User: An arginine on a loop of the target, facing a row of binder glutamates, marks one edge of this site. The target is the Mediator complex subunit 15 KIX domain-containing protein from Filarioidea, and the binder is an 87-residue helical minibinder.

Target: MFPWRQELSRERRLFILQRIRLILISGRCSWAQAIPSIDLHASLVAAERRAYDHARTFDSYVCLIFTFASHEARRRLQLQQRQQQMQEREVRGELSSDVSENAQL

Starting binder: MSEEEKEKVKKAIEELKEIFYALAEFVGVEDKLDEVIEEVEEEVIEFAEDPKEALSEIVAGILFYLAINGEEKFSEEEIKEFLKKFL

Folding the sequences together gives this model.
Amino acid sequence: MFPWRQELSRERRLFILQRIRLILISGRCSWAQAIPSIDLHASLVAAERRAYDHARTFDSYVCLIFTFASHEARRRLQLQQRQQQMQEREVRGELSSDVSENAQL
Amino acid sequence: MSEEEKEKVKKAIEELKEIFYALAEFVGVEDKLDEVIEEVEEEVIEFAEDPKEALSEIVAGILFYLAINGEEKFSEEEIKEFLKKFL
């Protein structure tokens, strides 16, 4: 469909994806380090496929991999925070008297 | 997002374009930047839940793109070293 894709082999796509992953991890990107590495990998694979299908240029493709992966990672963190808050409220409600006693130690 | 919120995001990005172009000229990708901004904006506006999130995601993506081209164009060693300094 777009001309830039004809110049991009499957091996080049995997190479680009791996380099972006390494840059995110070594660059101390907070959202990339906040999720498990298997989830980061899955998010990057999905992001790369979506970017490959939608980008009109190679430069946009590279940028969109980051953008789509960043969004998915942020969504996962928000869901984890909501689940943790609900779980903490249930525990706090059941253990409120015990927690007060422990907090004095 | 509402159409009004989407328009606010587009206007905010338009106001930042002079800065983005200055950076793009410095790193040698000024002729590519219009399409990069347009495509990132189009995609983020569709999935973002509010205008602050949309603006943050668009700016972060454009800065990432500029950062990886700022040292040397998409070289593994140079991208890695640049991100260590910046992020």
């Amino acid at each position: 469909m777009f001309p830039w894709r004809q110049e991009l082999s499957r091996e080049r796509r995997l190479f680009i994806l791996q380099r972006i992953r390494l840059i995110l991890i070594s660059g101390r990107c907070s959202w990339a380090q906040a999720i498990p590495s298997i989830d980061l990998h899955a998010s990057l694979v999905a992001a790369e496929r979506r970017a490959y299908d939608h980008a009109r240029t190679f430069d946009s493709y590279v940028c969109l991999i980051f953008t789509f992966a960043s969004h998915e990672a942020r969504r996962r963190l928000q869901l984890q925070q909501r689940q943790q808050q609900m779980q903490e409220r249930e525990v706090r409600g059941e253990l409120s008297s015990d927690v007060s006693e422990n907090a004095q130690l | 997002m509402s159409e009004e919120e989407k328009e606010k995001v587009k206007k905010a990005i338009e106001e930042l374009k002079e800065i983005f172009y200055a950076l793009a000229e410095f790193v040698g990708v000024e002729d590519k930047l219009d399409e990069v901004i347009e495509e990132v904006e189009e995609e983020v506006i569709e999935f973002a839940e509010d205008p602050k999130e949309a603006l943050s995601e668009i700016v972060a993506g454009i800065l990432f793109y500029l950062a990886i081209n700022g040292e040397e164009k998409f070289s593994e060693e140079e991208i890695k070293e640049f991100l260590k300094k910046f992020l």

How do they meet?

Model: All structures and outcomes here are computed rather than measured, so real binding may differ. The binder's second helix offers E38, E39 and E42 to that arginine, R56. Its second and third helices also cover a target helix bearing C63, F66 and T67. Each design is compared with the best so far, the reference.

User: Do A to F at position 60 and G to W at position 61 make the association less stable?

Model: Yes, it is predicted to be far less stable. In the reference, binder A60 rests on target F66, and G61 grazes target C63, F66 and T67. The mutant has no reliable placement, suggesting too little room for these rings together.

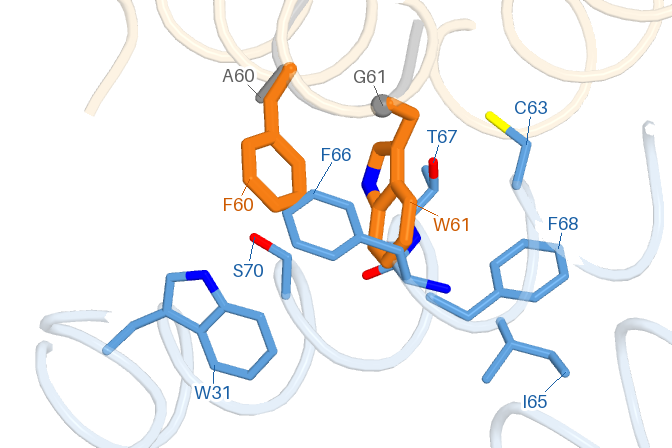
A to F at position 60 and G to W at position 61 are overlaid on the reference pose near target C63, F66 and T67, with old side chains gray, new ones orange and target residues blue. Here and below, any dashes link polar atoms that lie close in one sampled model; the text counts only contacts that most of the models share.

User: Do F to K at position 64, L to V at position 83 and L to F at position 87 strengthen binding?

Model: No, predicted binding stays about the same. Binder K64 keeps phenylalanine's contact with target F66 and reaches target L24 and C29, perhaps using its long hydrocarbon stem. The other new residues make no steady contact.

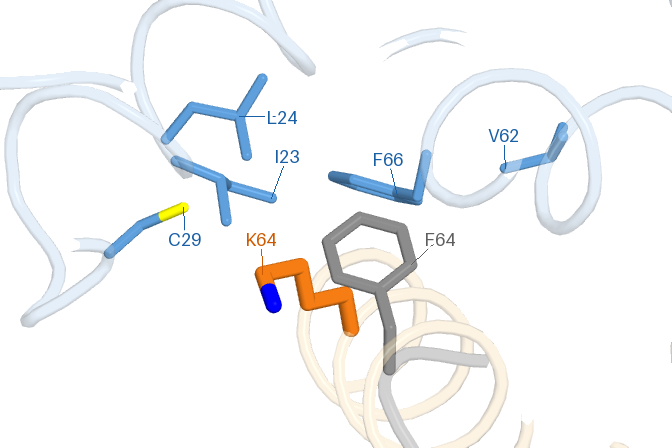
F to K at position 64 is shown with target L24, C29 and F66.

User: Is the binder worse after F to L at position 74 and L to F at position 87?

Model: No, it is expected to bind about the same. Both sit in binder loops with little part in the interface, and only L87's slight touch on target R28 disappears.

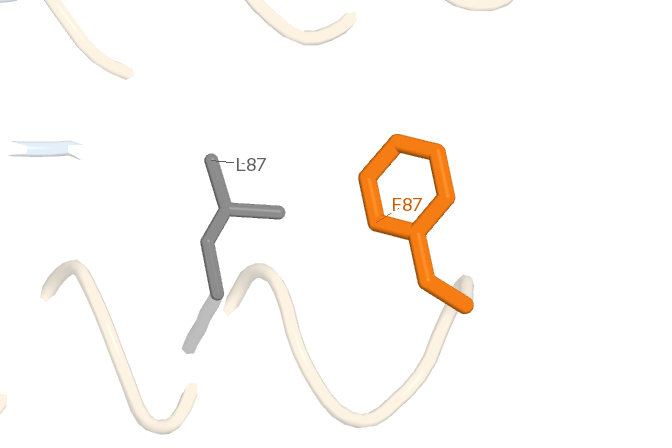
L to F at position 87 is shown with the old binder overlaid on the new pose and no target residue nearby.

User: Do E to V at position 39 and G to V at position 61 favour or disfavour binding?

Model: They strongly disfavour predicted binding, leaving the pose uncertain. Binder E39 forms a salt bridge with target R56 and hydrogen bonds to its backbone and to target S60. Valine cannot do this, and may also crowd position 61.

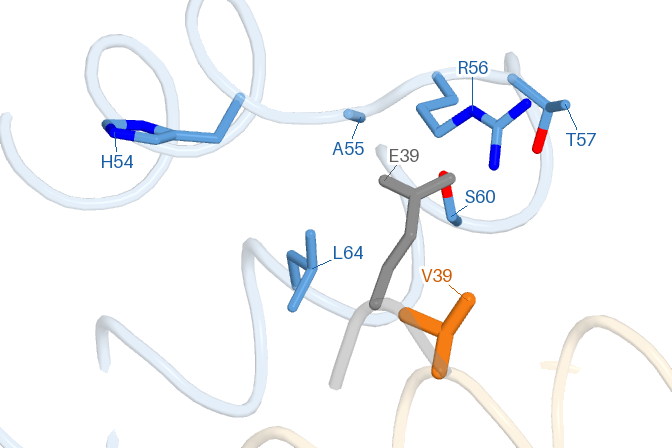
E to V at position 39 is shown with target R56 and S60.

User: Do E to Q at position 43 and I to V at position 79 destabilise the association?

Model: No, computed stability is about the same. Binder Q43 lies against target L64 and F68 as glutamate does, so the charge seems dispensable. Position 79, on the fourth helix, is off the interface.

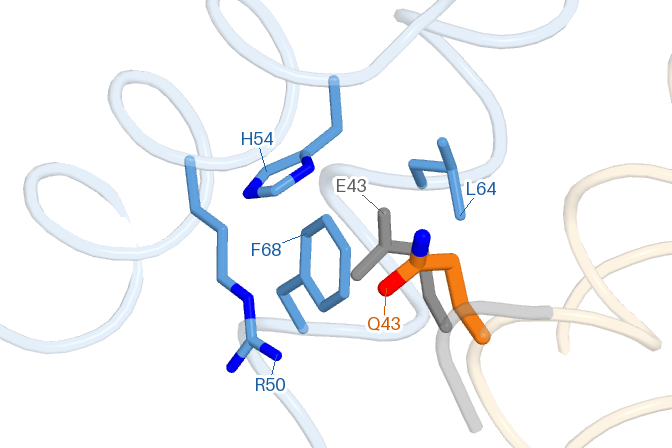
E to Q at position 43 is shown with target L64 and F68.

User: Is binding strengthened by E to R at position 39, V to F at position 40 and F to H at position 74?

Model: No, predicted binding is far weaker, with no dependable pose. Arginine would bring positive charge beside target R56, and phenylalanine may not fit where binder V40 meets target C63. Neither effect is isolated.

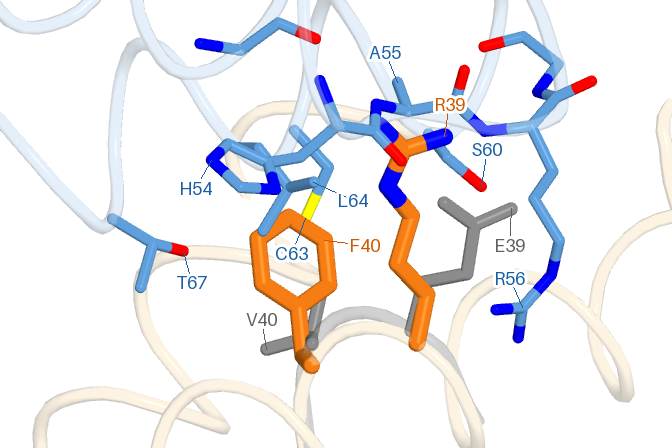
E to R at position 39 and V to F at position 40 are overlaid on the reference pose near target R56 and C63.

User: Is the binder worse with V to Y at position 40 and E to D at position 77?

Model: Yes, it is predicted to bind far worse and cannot be placed reliably. Binder E77 has no steady target contact, so a bulky ring against target C63 is the likelier cause.

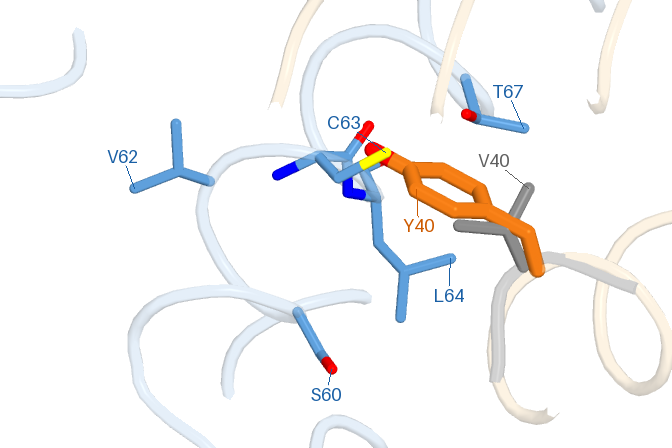
V to Y at position 40 is overlaid on the reference pose near target C63 and L64.

User: Comment on whether E to A at position 39 and K to P at position 80 favour or disfavour binding.

Model: They do neither in the prediction. Binder A39 only brushes target S60 and L64, and position 80 loses a faint touch on target S26. E39's polar bonds thus appear expendable, though a new hydrogen bond from binder E35 to target T57 may compensate.

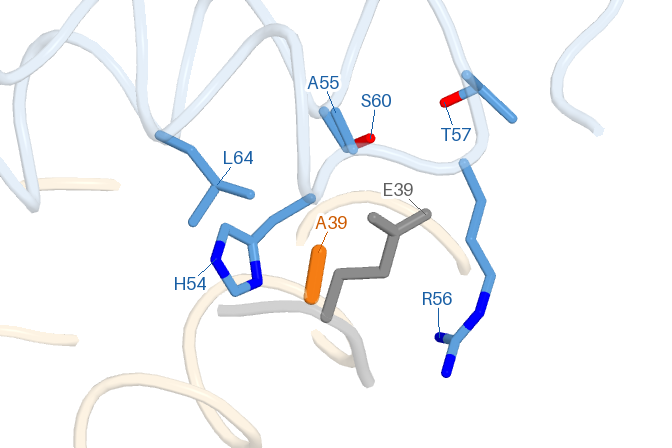
E to A at position 39 is shown with target R56, S60 and L64.

User: Do F to T at position 47 and G to M at position 61 make the complex less stable?

Model: Yes, modelled stability falls sharply, and no convincing pose emerges. Threonine removes the binder ring covering target T67, F68 and H71, while methionine probably crowds the close approach between helices.

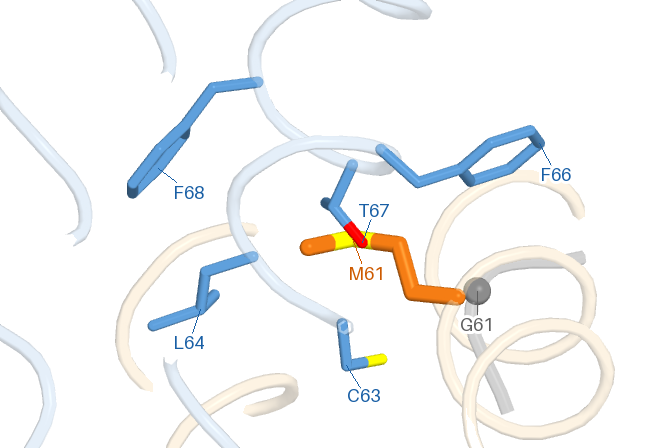
G to M at position 61 is overlaid on the reference pose near target C63, F66 and T67.

User: Do E to T at position 39, E to M at position 42 and L to Y at position 83 strengthen binding?

Model: No, expected binding is much weaker, with the pose unresolved. Both replaced glutamates form salt bridges with target R56. Losing them together may matter, as may threonine's branched shape or tyrosine's effect on the binder's fold.

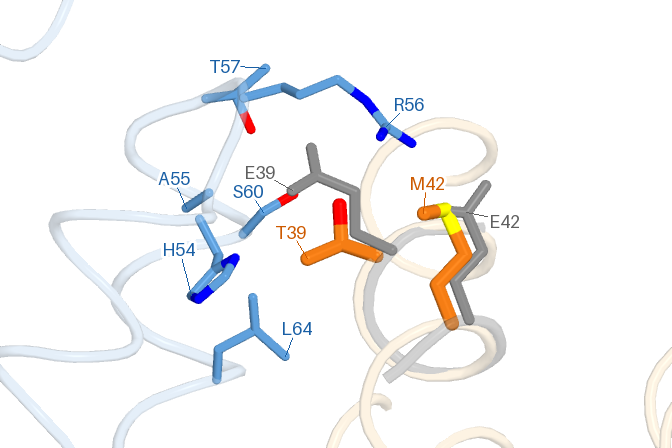
E to T at position 39 and E to M at position 42 are overlaid on the reference pose near target R56.

User: Is the binder worse after E to R at position 42 and K to Q at position 80?

Model: No, predicted binding is about the same. Binder R42 puts like charge near target R56, which also loses its bridges to binder E38 and E39. Binder Q80 merely skims target S26 and G27. Those salt bridges seem less important than they look.

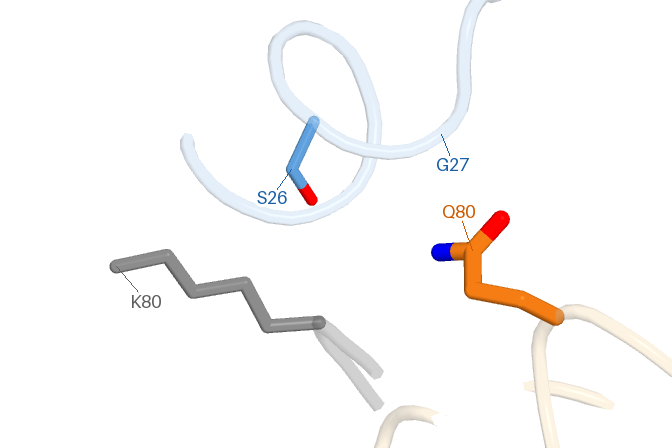
K to Q at position 80 is shown near target S26 and G27, with the old binder overlaid on the new pose.

User: Do E to Y at position 39 and I to Y at position 79 favour or disfavour binding?

Model: They heavily disfavour computed binding, and placement becomes unreliable. Since alanine is tolerated at 39, tyrosine may be too bulky beside the target's R56 loop. Binder Y79 could instead disturb the fold.

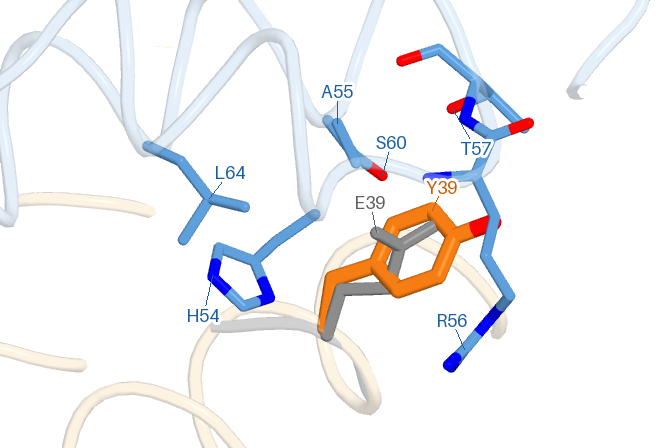
E to Y at position 39 is overlaid on the reference pose near target R56 and S60.

User: Do E to H at position 43, F to M at position 74 and L to F at position 83 destabilise the association?

Model: No, it is predicted to become more stable, and this design replaces the starting binder as the reference. Binder H43 keeps target L64 and F68 and adds target H54. Its ring plausibly suits that partly aromatic patch, though the other mutations, outside the interface, may contribute.

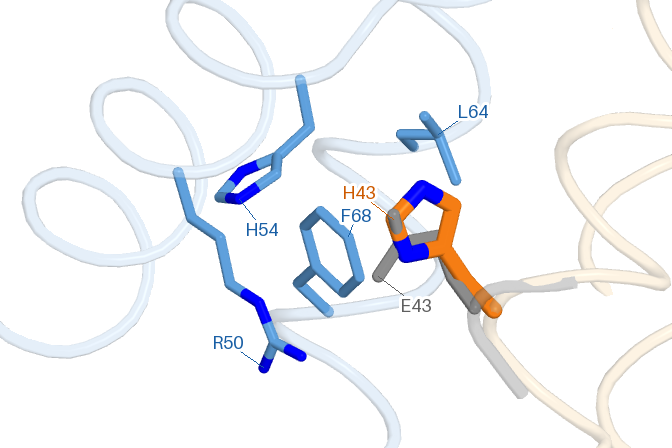
E to H at position 43 is shown with target H54, L64 and F68.

User: Do F to M at position 47 and A to E at position 60 strengthen binding?

Model: Yes, predicted binding strengthens, and both carry forward. Binder E60 still lies on target F66 and adds a salt bridge to target R74. Binder M47 keeps target F68 and H71 but leaves T67, while binder E57 shifts its hydrogen bond from target S70 to H71. Either mutation could account for the gain.

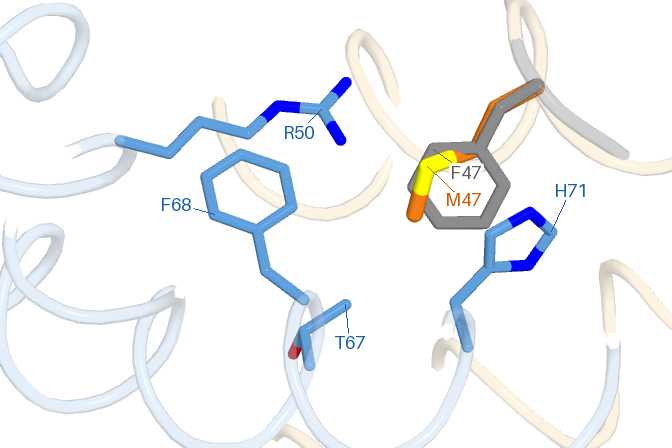
F to M at position 47 is shown with target T67, F68 and H71.

User: Is the binder worse after K to E at position 32, V to H at position 40 and E to Q at position 77?

Model: Yes, it is expected to bind far worse. Binder E32 puts negative charge where lysine meets target D59, and binder Y65 loses its hydrogen bond to that aspartate. Binder H40 gains a hydrogen bond to target T67 but may crowd target C63. Binder Q77 only grazes target R28.

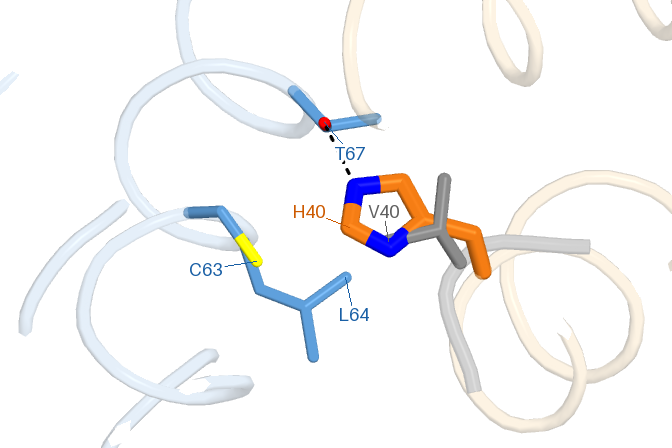
V to H at position 40 is shown with target C63, L64 and T67.

User: Do E to P at position 49 and E to L at position 60 favour or disfavour binding?

Model: They strongly disfavour modelled binding. Binder L60 retains target F66 but loses the salt bridge to target R74, suggesting that the charge matters. Binder P49, which just brushes R74, might also distort its own loop.

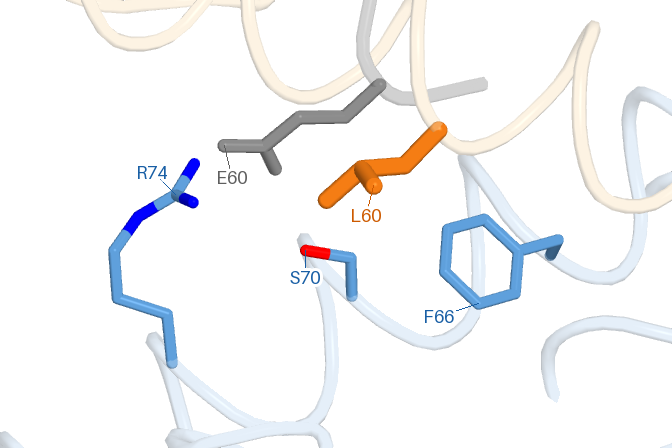
E to L at position 60 is shown with target F66 and R74.

User: Do E to K at position 25 and G to S at position 61 make the association less stable?

Model: No, predicted stability rises, and both join the reference. Where glycine hardly reaches the target, binder S61 hydrogen bonds to target T67, although binder E57 loses its bridge to target R74. Serine seems small enough for this gap. Binder K25 makes no steady contact, but an indirect contribution is possible.

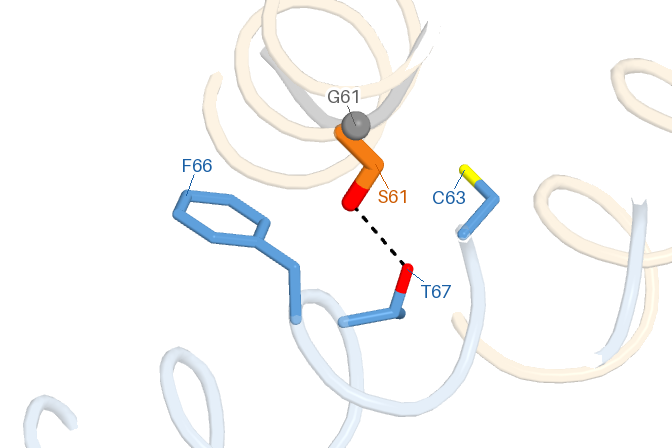
G to S at position 61 is shown with target C63, F66 and T67.

User: Do E to Q at position 35, V to F at position 44 and I to T at position 62 strengthen binding?

Model: No, computed binding is far weaker. Binder position 35 trades a salt bridge with target R56 for a hydrogen bond to target T57. Binder F44 presses on target T67 and H71, where valine only skims T67, and position 62 still grazes target C63. Lost charge pairing, crowding or a more polar binder core could each contribute.

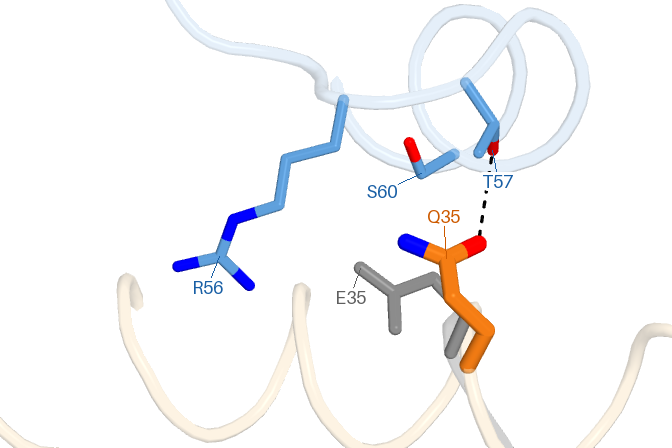
E to Q at position 35 is shown with target R56 and T57.

User: Which design is best overall?

Model: The one carrying K25, H43, M47, E60, S61, M74 and F83, which is predicted to bind far better than the start, with a confidently modelled interface.

Final binder: MSEEEKEKVKKAIEELKEIFYALAKFVGVEDKLDEVIEEVEEHVIEMAEDPKEALSEIVESILFYLAINGEEKMSEEEIKEFFKKFL

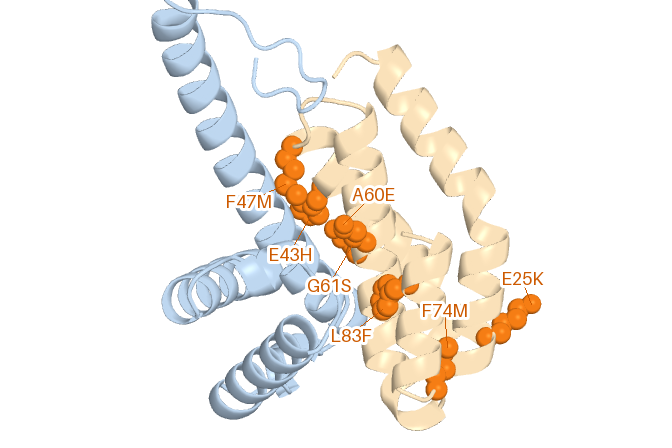
The final complex shows the target in pale blue, the binder in pale orange and side chains that differ from the start as orange spheres.

User: What does this target want from a binder?

Model: The predictions favour compact residues at the centre: binder V40 against target C63, and a small hydrogen-bonding S61 against target T67. Around them, they favour binder H43 on target H54, L64 and F68, hydrophobic M47 on target F68 and H71, and acidic E60 reaching target R74. The best design also keeps binder K32 and Y65 on target D59, binder F64 and I68 on the hydrophobic patch around target I23, and glutamates around target R56, though some of those salt bridges appear dispensable.

They disfavour rings at binder position 40, valine or larger residues at 61, and branched or bulky replacements at 39. Negative charge at 32, a ring at 44 and leucine at 60 are also suspect. Because the mutations come in groups, each preference is an inference.